# Tuning a helical minibinder against a DUF3108 domain

The surface covered by this binder spanned several strands of the target, the neighbouring loops and a helix, mixing exposed aromatic rings with charged side chains. The target was a DUF3108 domain-containing protein from Persephonella sp., and the binder had 76 residues.

Target sequence: MRFIFVVLFLIAYFSYGFEIKWRSTPDQYQGIKLKLQCGDLKVYEKKSDFNGFSPDTIYYYFYLDRLYKISLKYKSFYRFVQDQKRITGRERFSAVDILTYQKNDTVIKIIHTPFKNVIQFIYRLYYPRVDLIEKCN

Starting binder: SRLARYVRAFDRLFLRPLARYLERNPGASPAIRRRYEAYRDLAARNPGRLEFLASHPNSIEDRDAAEDFRREVARQ

Predicted complex (target, then binder):
């Protein structure tokens, strides 16, 4: 009984956990297409699954060619709800549009607004500067 | 009218998916229902706010979403 409980807890923990290669370069990602370039910021898109998540579009954000953010955009609200459960363990929404979590070197934001259903993974060391980096027209 | 197209686009892209989810999941979080009702009421009382948000995105991600929304407005 207690051994089985420990195994189930560790399995649930790892079913969410995966590693993102922060500060990797764009050439390390296959099938990405440049969508936006603004000074030192480059944003690439890819239409695929992402580590068991099923977004409609993946956005990879590079500052000086170093990865600092991955954004999963959803058109399907059902898939958005199912996928955010992998982070929170349940159907979780709040009165505010943004839920924020931190795990290891990653800040995770779950954003539900009229214009987007998004799960973001942000390199923690870059998190305080994201707004400055992304001041593009 | 222009604003009616924005309301119809918002209904298709945002409100209908929420309503469909609530219909299929009667045990869903009350926060989802409150969010649906708040945005339904926003679209009814202040459709110009939808046009403003589509025209003034707050971030690069919001630009892409605003473009998708404006494309849907054009289809209406």
């Amino acid at each position: 009984m207690r051994f089985i409980f420990v195994v189930l807890f560790l399995i649930a923990y790892f079913s969410y956990g995966f590693e993102i290669k922060w500060r990797s370069t764009p050439d390390q990602y296959q099938g990405i297409k440049l969508k936006l370039q603004c000074g030192d910021l480059k944003v690439y898109e890819k239409k695929s699954d992402f580590n068991g998540f099923s977004p409609d579009t993946i956005y990879y954000y590079f500052y000086l060619d170093r990865l600092y953010k991955i954004s999963l955009k959803y058109k399907s609200f059902y898939r958005f709800v199912q996928d955010q459960k992998r982070i929170t363990g349940r159907e979780r929404f709040s009165a505010v549009d943004i839920l924020t979590y931190q795990k290891n070197d990653t800040v995770i934001k779950i954003i539900h607004t009229p214009f987007k259903n998004v799960i973001q993974f942000i390199y923690r060391l870059y998190y305080p500067r994201v707004d400055l980096i992304e001041k593009c027209n | 009218s222009r604003l009616a197209r924005y309301v119809r686009a918002f209904d298709r892209l945002f409100l209908r998916p929420l309503a469909r989810y609530l219909e299929r999941n009667p045990g869903a979080s009350p926060a989802i229902r409150r969010r649906y009702e708040a945005y339904r009421d926003l679209a009814a009382r202040n459709p110009g706010r939808l046009e403003f948000l589509a025209s003034h995105p707050n971030s690069i991600e919001d630009r892409d979403a605003a473009e998708d929304f404006r494309r849907e407005v054009a289809r209406q």

All structures and binding effects described here were computed, not measured. Each round mutated the template, meaning the best design so far, and was compared with it. Mutated positions always belong to the binder.

## Round 1

Alanine 65, which rested against the target's Phe115 from helix 4, was changed to isoleucine. The variant ranked worse and was dropped. It had no reliable docked position, perhaps because a branched side chain crowded a space suited to a methyl group.

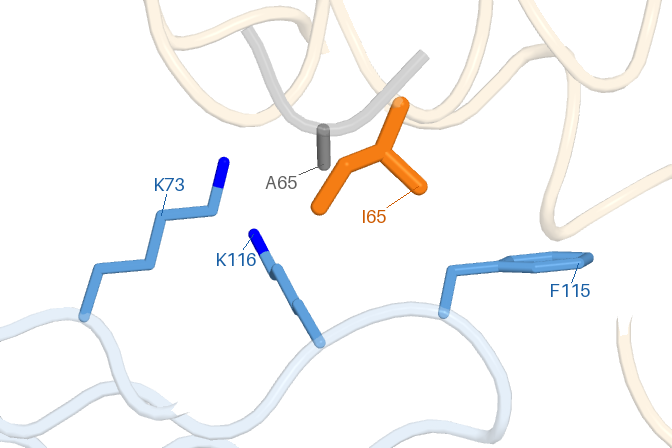
Alanine 65 to isoleucine near Lys73, Phe115 and Lys116, with the old side chain gray, the new one orange and target residues blue. Each close-up shows one of several predicted models, with close polar atoms joined by dashes; the text goes by what most predictions agree on, which may be fewer bonds.

## Round 2

Tyrosine 39 to proline altered a helix 2 residue that hydrogen-bonded to the target's Asp97 and packed against its Pro114. Predicted binding was worse, so tyrosine stayed. The complex could not be modelled with confidence; proline probably distorted the helix as well as removing the aromatic surface.

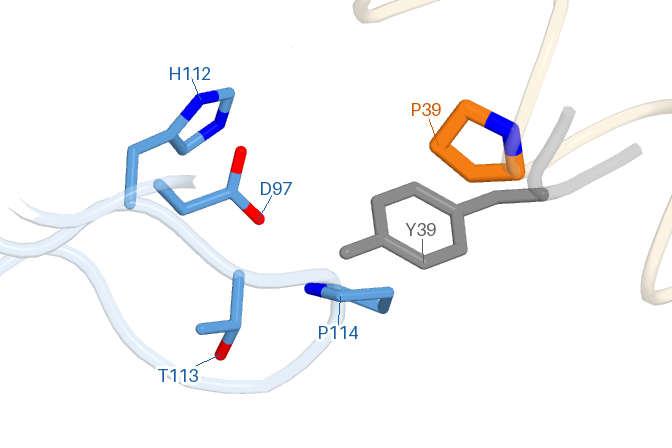
Tyrosine 39 to proline, with target Asp97, His112, Thr113 and Pro114.

## Round 3

Proline 17 to valine was paired with arginine 63 to isoleucine. The proline, in helix 1, grazed the target's Phe77, while the arginine, in helix 4, hydrogen-bonded to the backbone of target Cys136. The pair ranked far worse and was discarded. No dependable arrangement emerged to show which mutation was responsible.

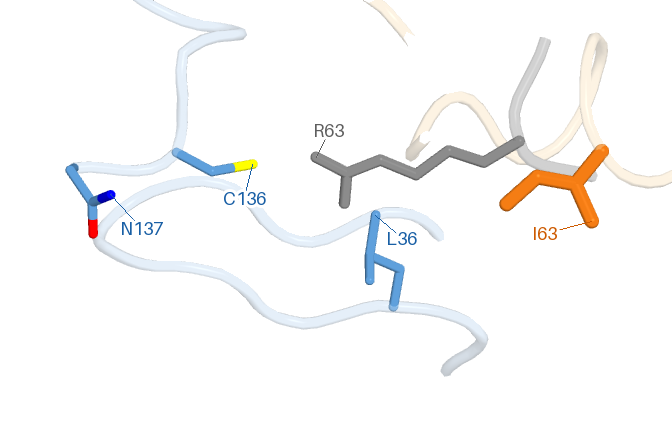
Arginine 63 to isoleucine, with target Leu36, Cys136 and Asn137.

## Round 4

Arginine 63 to leucine, on its own, replaced the same partner of the target's Cys136. The design ranked about the same, and the template stood. Leucine made no lasting target contact, so the hydrogen bond seemed dispensable. That cast suspicion on the valine in round 3, although isoleucine need not behave like leucine.

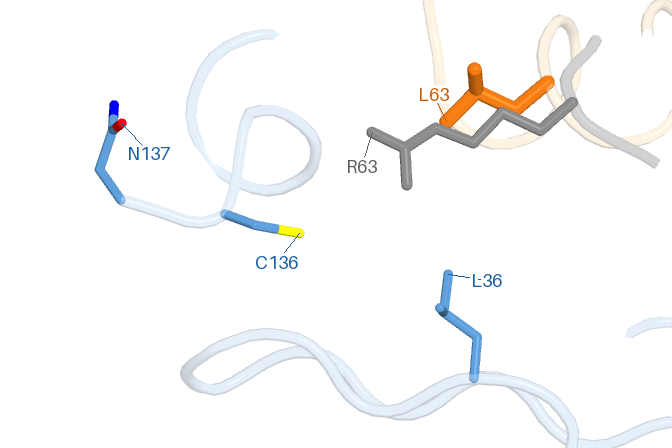
Arginine 63 to leucine, with target Leu36, Cys136 and Asn137.

## Round 5

Phenylalanine 14 to methionine came with aspartate 64 to isoleucine. In helix 1, the phenylalanine lay against target His112, Thr113 and Pro114. In helix 4, the aspartate formed salt bridges with target Lys35 and Lys73 and a hydrogen bond with Tyr59.

This design was predicted to bind far better and became the template. Met14 packed against the target's Pro114 and Phe115, and Ile64 against its Tyr59. The binder's Tyr39 shifted its hydrogen bond from target Asp97 to the Thr113 backbone. Flexible methionine may have fitted the loop more closely, and isoleucine may have avoided the cost of stripping water from a charge, but their contributions were not separated.

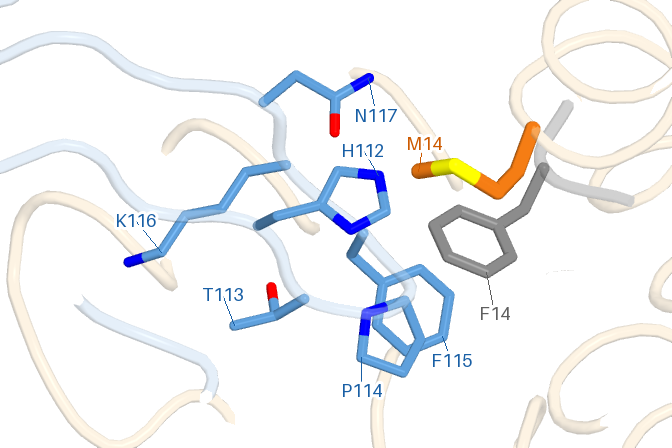
Phenylalanine 14 to methionine, with target His112 through Asn117.

## Round 6

Isoleucine 60 to glycine and aspartate 68 to glutamate both fell in helix 4. The isoleucine nestled among target Leu36, Leu41, Glu134 and Cys136; the aspartate paired with target Lys73. Together they ranked far worse and were rejected. Glu68 kept the salt bridge, whereas Gly60 offered only a backbone hydrogen bond to target Glu134. Lost nonpolar packing was the likelier cause.

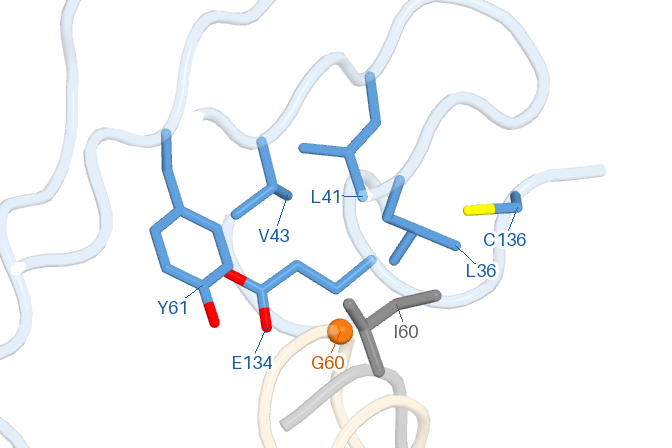
Isoleucine 60 to glycine, with target Leu36, Leu41, Val43, Tyr61, Glu134 and Cys136.

## Round 7

In helix 3, leucine 53, which touched the target's Phe115, was mutated to phenylalanine. The result ranked far better and took over as the template. Phe53 kept the same partner, and the binder's Leu42 gained packing against target Pro114, though its Phe69 left Phe115. A flat ring probably covered the target's ring more fully than leucine had.

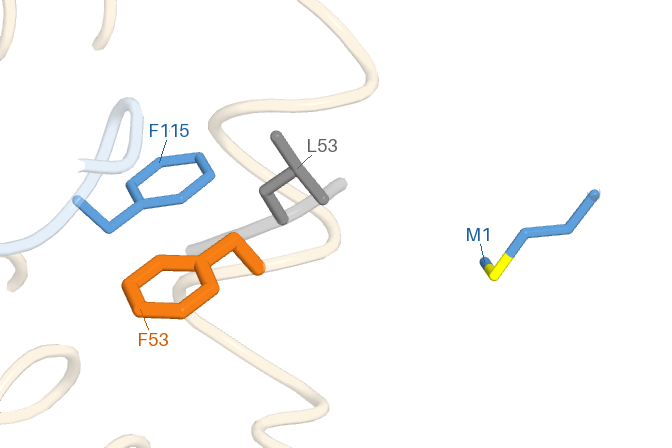
Leucine 53 to phenylalanine, with target Met1 and Phe115.

## Round 8

Methionine 14 to tyrosine was combined with isoleucine 64 to aspartate. The methionine had contacted target Pro114 and Phe115, and the isoleucine target Tyr59. The variant was predicted to bind far worse and was set aside. Tyr14 kept both partners, while Asp64 regained polar bonds to target Tyr59 and Lys73. As in round 5, a ring at 14 together with a charge at 64 appeared the poorer fit, despite the added salt bridge.

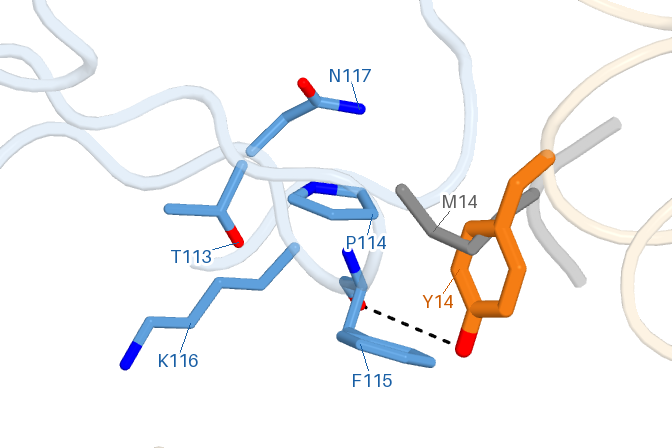
Methionine 14 to tyrosine, with target Thr113 through Asn117.

## Round 9

Arginine 35, in helix 2, was changed to lysine. It had bonded to the target backbone from Ser94 to Val96, formed a salt bridge with Asp97, and contacted Phe93 and His112. The ranking barely moved, and arginine was retained. Lysine lost those backbone bonds but still engaged target Asp97 and His112, suggesting that charge and reach mattered most.

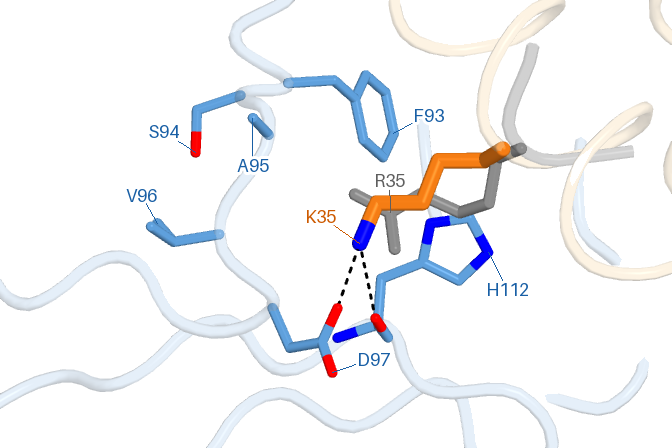
Arginine 35 to lysine, with target Phe93 through Asp97 and His112.

## Round 10

Phenylalanine 10 to aspartate accompanied serine 29 to methionine. The helix 1 phenylalanine leaned on target Pro114, and the loop serine brushed target Phe93. Binding was predicted to be far worse, leaving the template unchanged. No trustworthy complex was obtained. A charge against the nonpolar proline was a plausible culprit, though the methionine could not be cleared.

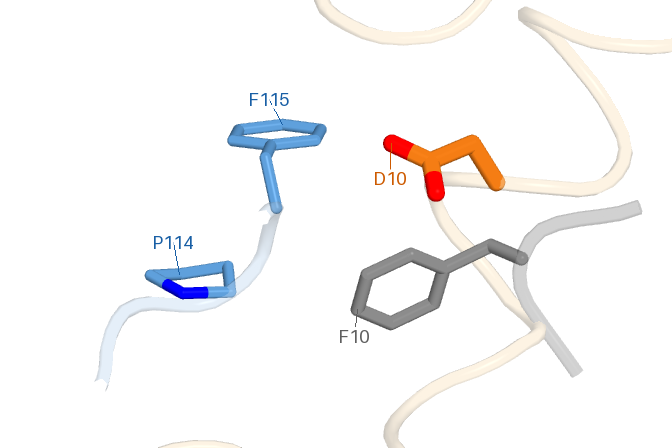
Phenylalanine 10 to aspartate, overlaid on the template's pose, with target Pro114 and Phe115.

## Round 11

Isoleucine 32 to valine and tyrosine 39 to phenylalanine each trimmed helix 2. The isoleucine met target Phe77 and Phe93; the tyrosine lay on target Thr113 and Pro114 and bonded to the Thr113 backbone. The pair ranked about level and was not adopted. Both kept their packing partners, and Phe39 added target His112. The ring at 39 seemed more important than its hydroxyl.

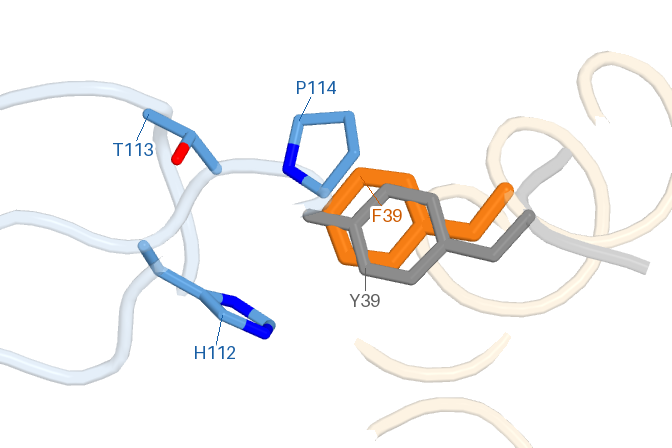
Tyrosine 39 to phenylalanine, with target His112, Thr113 and Pro114.

## Round 12

Arginine 35 to tyrosine was tested with phenylalanine 53 to tyrosine. The arginine had engaged the target's Asp97, its adjoining loop and His112, and the phenylalanine its Phe115. This combination ranked far worse and went no further. Its placement on the target was uncertain. Unlike lysine, tyrosine at 35 could not supply a positive charge, and a hydroxyl at 53 may also have fitted badly.

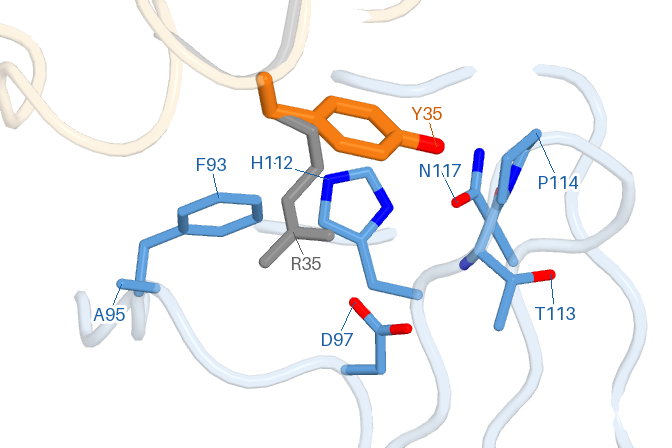
Arginine 35 to tyrosine, overlaid on the template's pose, with target residues including Phe93, Asp97 and His112.

## Round 13

Leucine 18 to isoleucine was joined by arginine 63 to glutamine. The leucine, in helix 1, packed against target Phe77, while the arginine by now only skimmed target Leu36 and Cys38. The design was predicted to bind better and became the template. Ile18 stayed on Phe77, and Gln63 had no persistent partner. Hydrogen bonds appeared from binder Ser29 to target Glu91 and from binder Glu61 to target Tyr61, but the contacts did not tie the gain to either mutation.

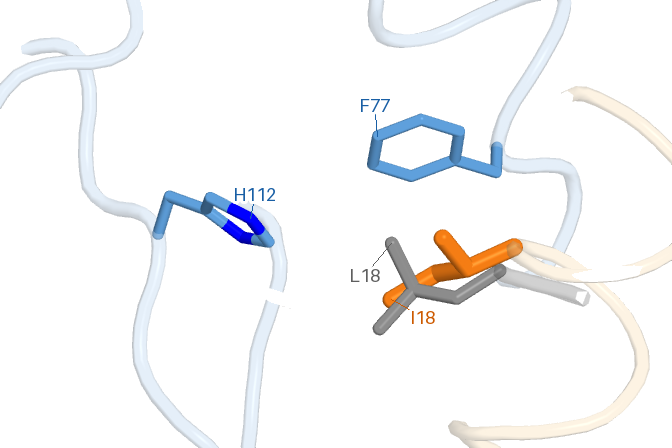
Leucine 18 to isoleucine, with target Phe77 and His112.

## Round 14

Tyrosine 21 to leucine went with tyrosine 39 to arginine. Tyr21, in helix 1, sat against target Phe77, Tyr78 and Val81 and hydrogen-bonded to Glu91; Tyr39 covered target His112 through Pro114. The variant ranked far worse, and both tyrosines remained. Modelling gave no convincing binding mode, possibly because broad aromatic contacts were removed from separate patches at once.

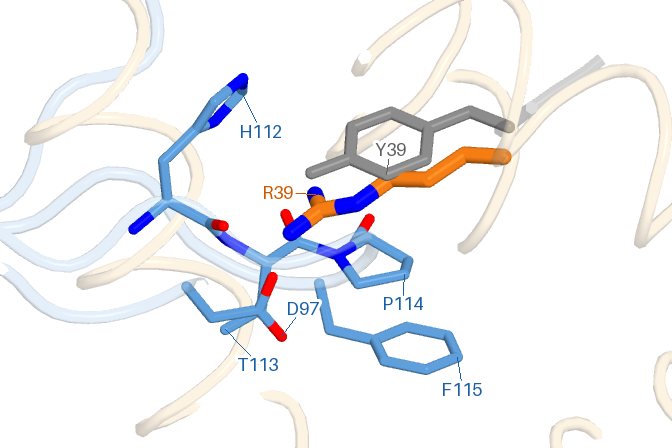
Tyrosine 39 to arginine, overlaid on the template's pose, with target Asp97 and His112 through Phe115.

## Round 15

Arginine 71 to alanine removed a helix 4 charge lying near the target's similarly charged Lys35. Predicted binding was essentially unchanged, so the template was kept. Alanine made no stable target contact, and any repulsion it relieved was apparently weak.

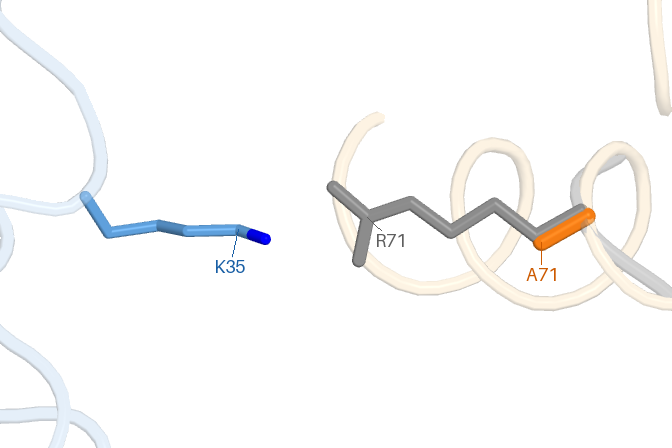
Arginine 71 to alanine, with target Lys35.

## Round 16

Methionine 14 to tyrosine returned, alongside phenylalanine 53 to tryptophan. The methionine touched target Pro114, Phe115 and Lys116, and the phenylalanine target Phe115. The design ranked worse and was not kept. Both rings reached Phe115, but Tyr14 lacked the Lys116 contact, binder Tyr39 lost its bond to target Thr113, and binder Leu42 left target Pro114. The extra bulk may have pushed the binder away from this loop.

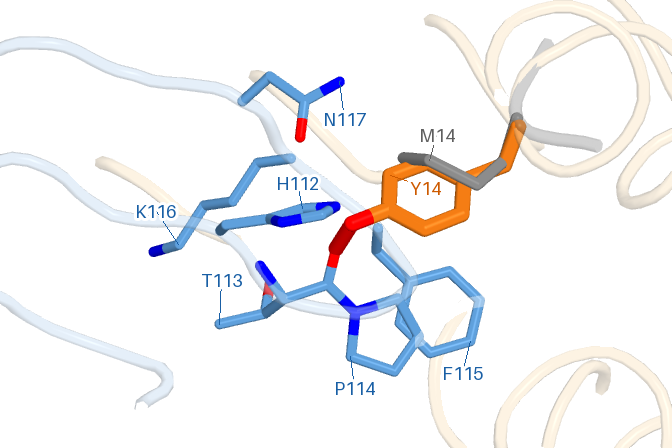
Methionine 14 to tyrosine, with target His112 through Asn117.

## What the target wants from a binder

The best design came from round 13. It carried Met14, Ile18, Phe53, Gln63 and Ile64, had a confidently modelled interface, and was predicted to bind far better than the start.

Final binder: SRLARYVRAFDRLMLRPIARYLERNPGASPAIRRRYEAYRDLAARNPGRLEFFASHPNSIEDQIAAEDFRREVARQ

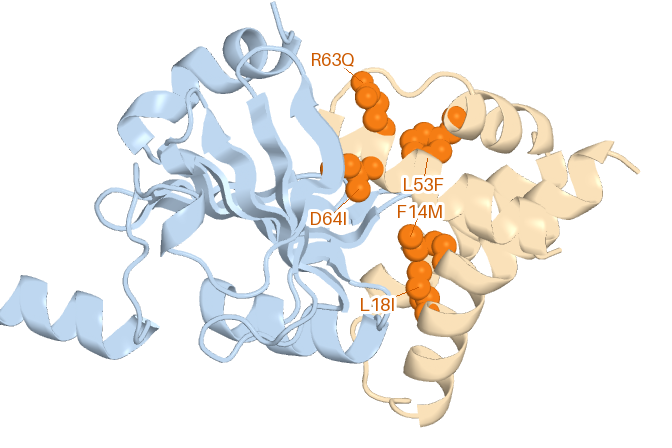
The final complex, with the target pale blue, the binder pale orange and side chains that differ from the start as orange spheres.

The predictions favored close nonpolar packing around the target's Pro114 and Phe115, supplied by binder Phe10, Met14, an aromatic ring at 39 and Phe53, the only gain traced to a single mutation. The target's Phe77 and Phe93 patch was covered by Tyr21 and aliphatic side chains at 18 and 32. On the target's strands, the models favored isoleucines at binder positions 60 and 64, with the evidence for each coming from paired mutations.

Among charges, the predictions supported arginine or lysine at 35, facing target Asp97. Binder Glu61, Asp62, Glu67 and Asp68 met target lysines, though the need for those charges was untested. The arginines at 63 and 71 appeared expendable.

The predictions argued against proline at 39 and isoleucine at 65. Less directly, they disfavored glycine at 60, aspartate at 10 or 64, aromatic rings at 14, and anything larger than phenylalanine at 53.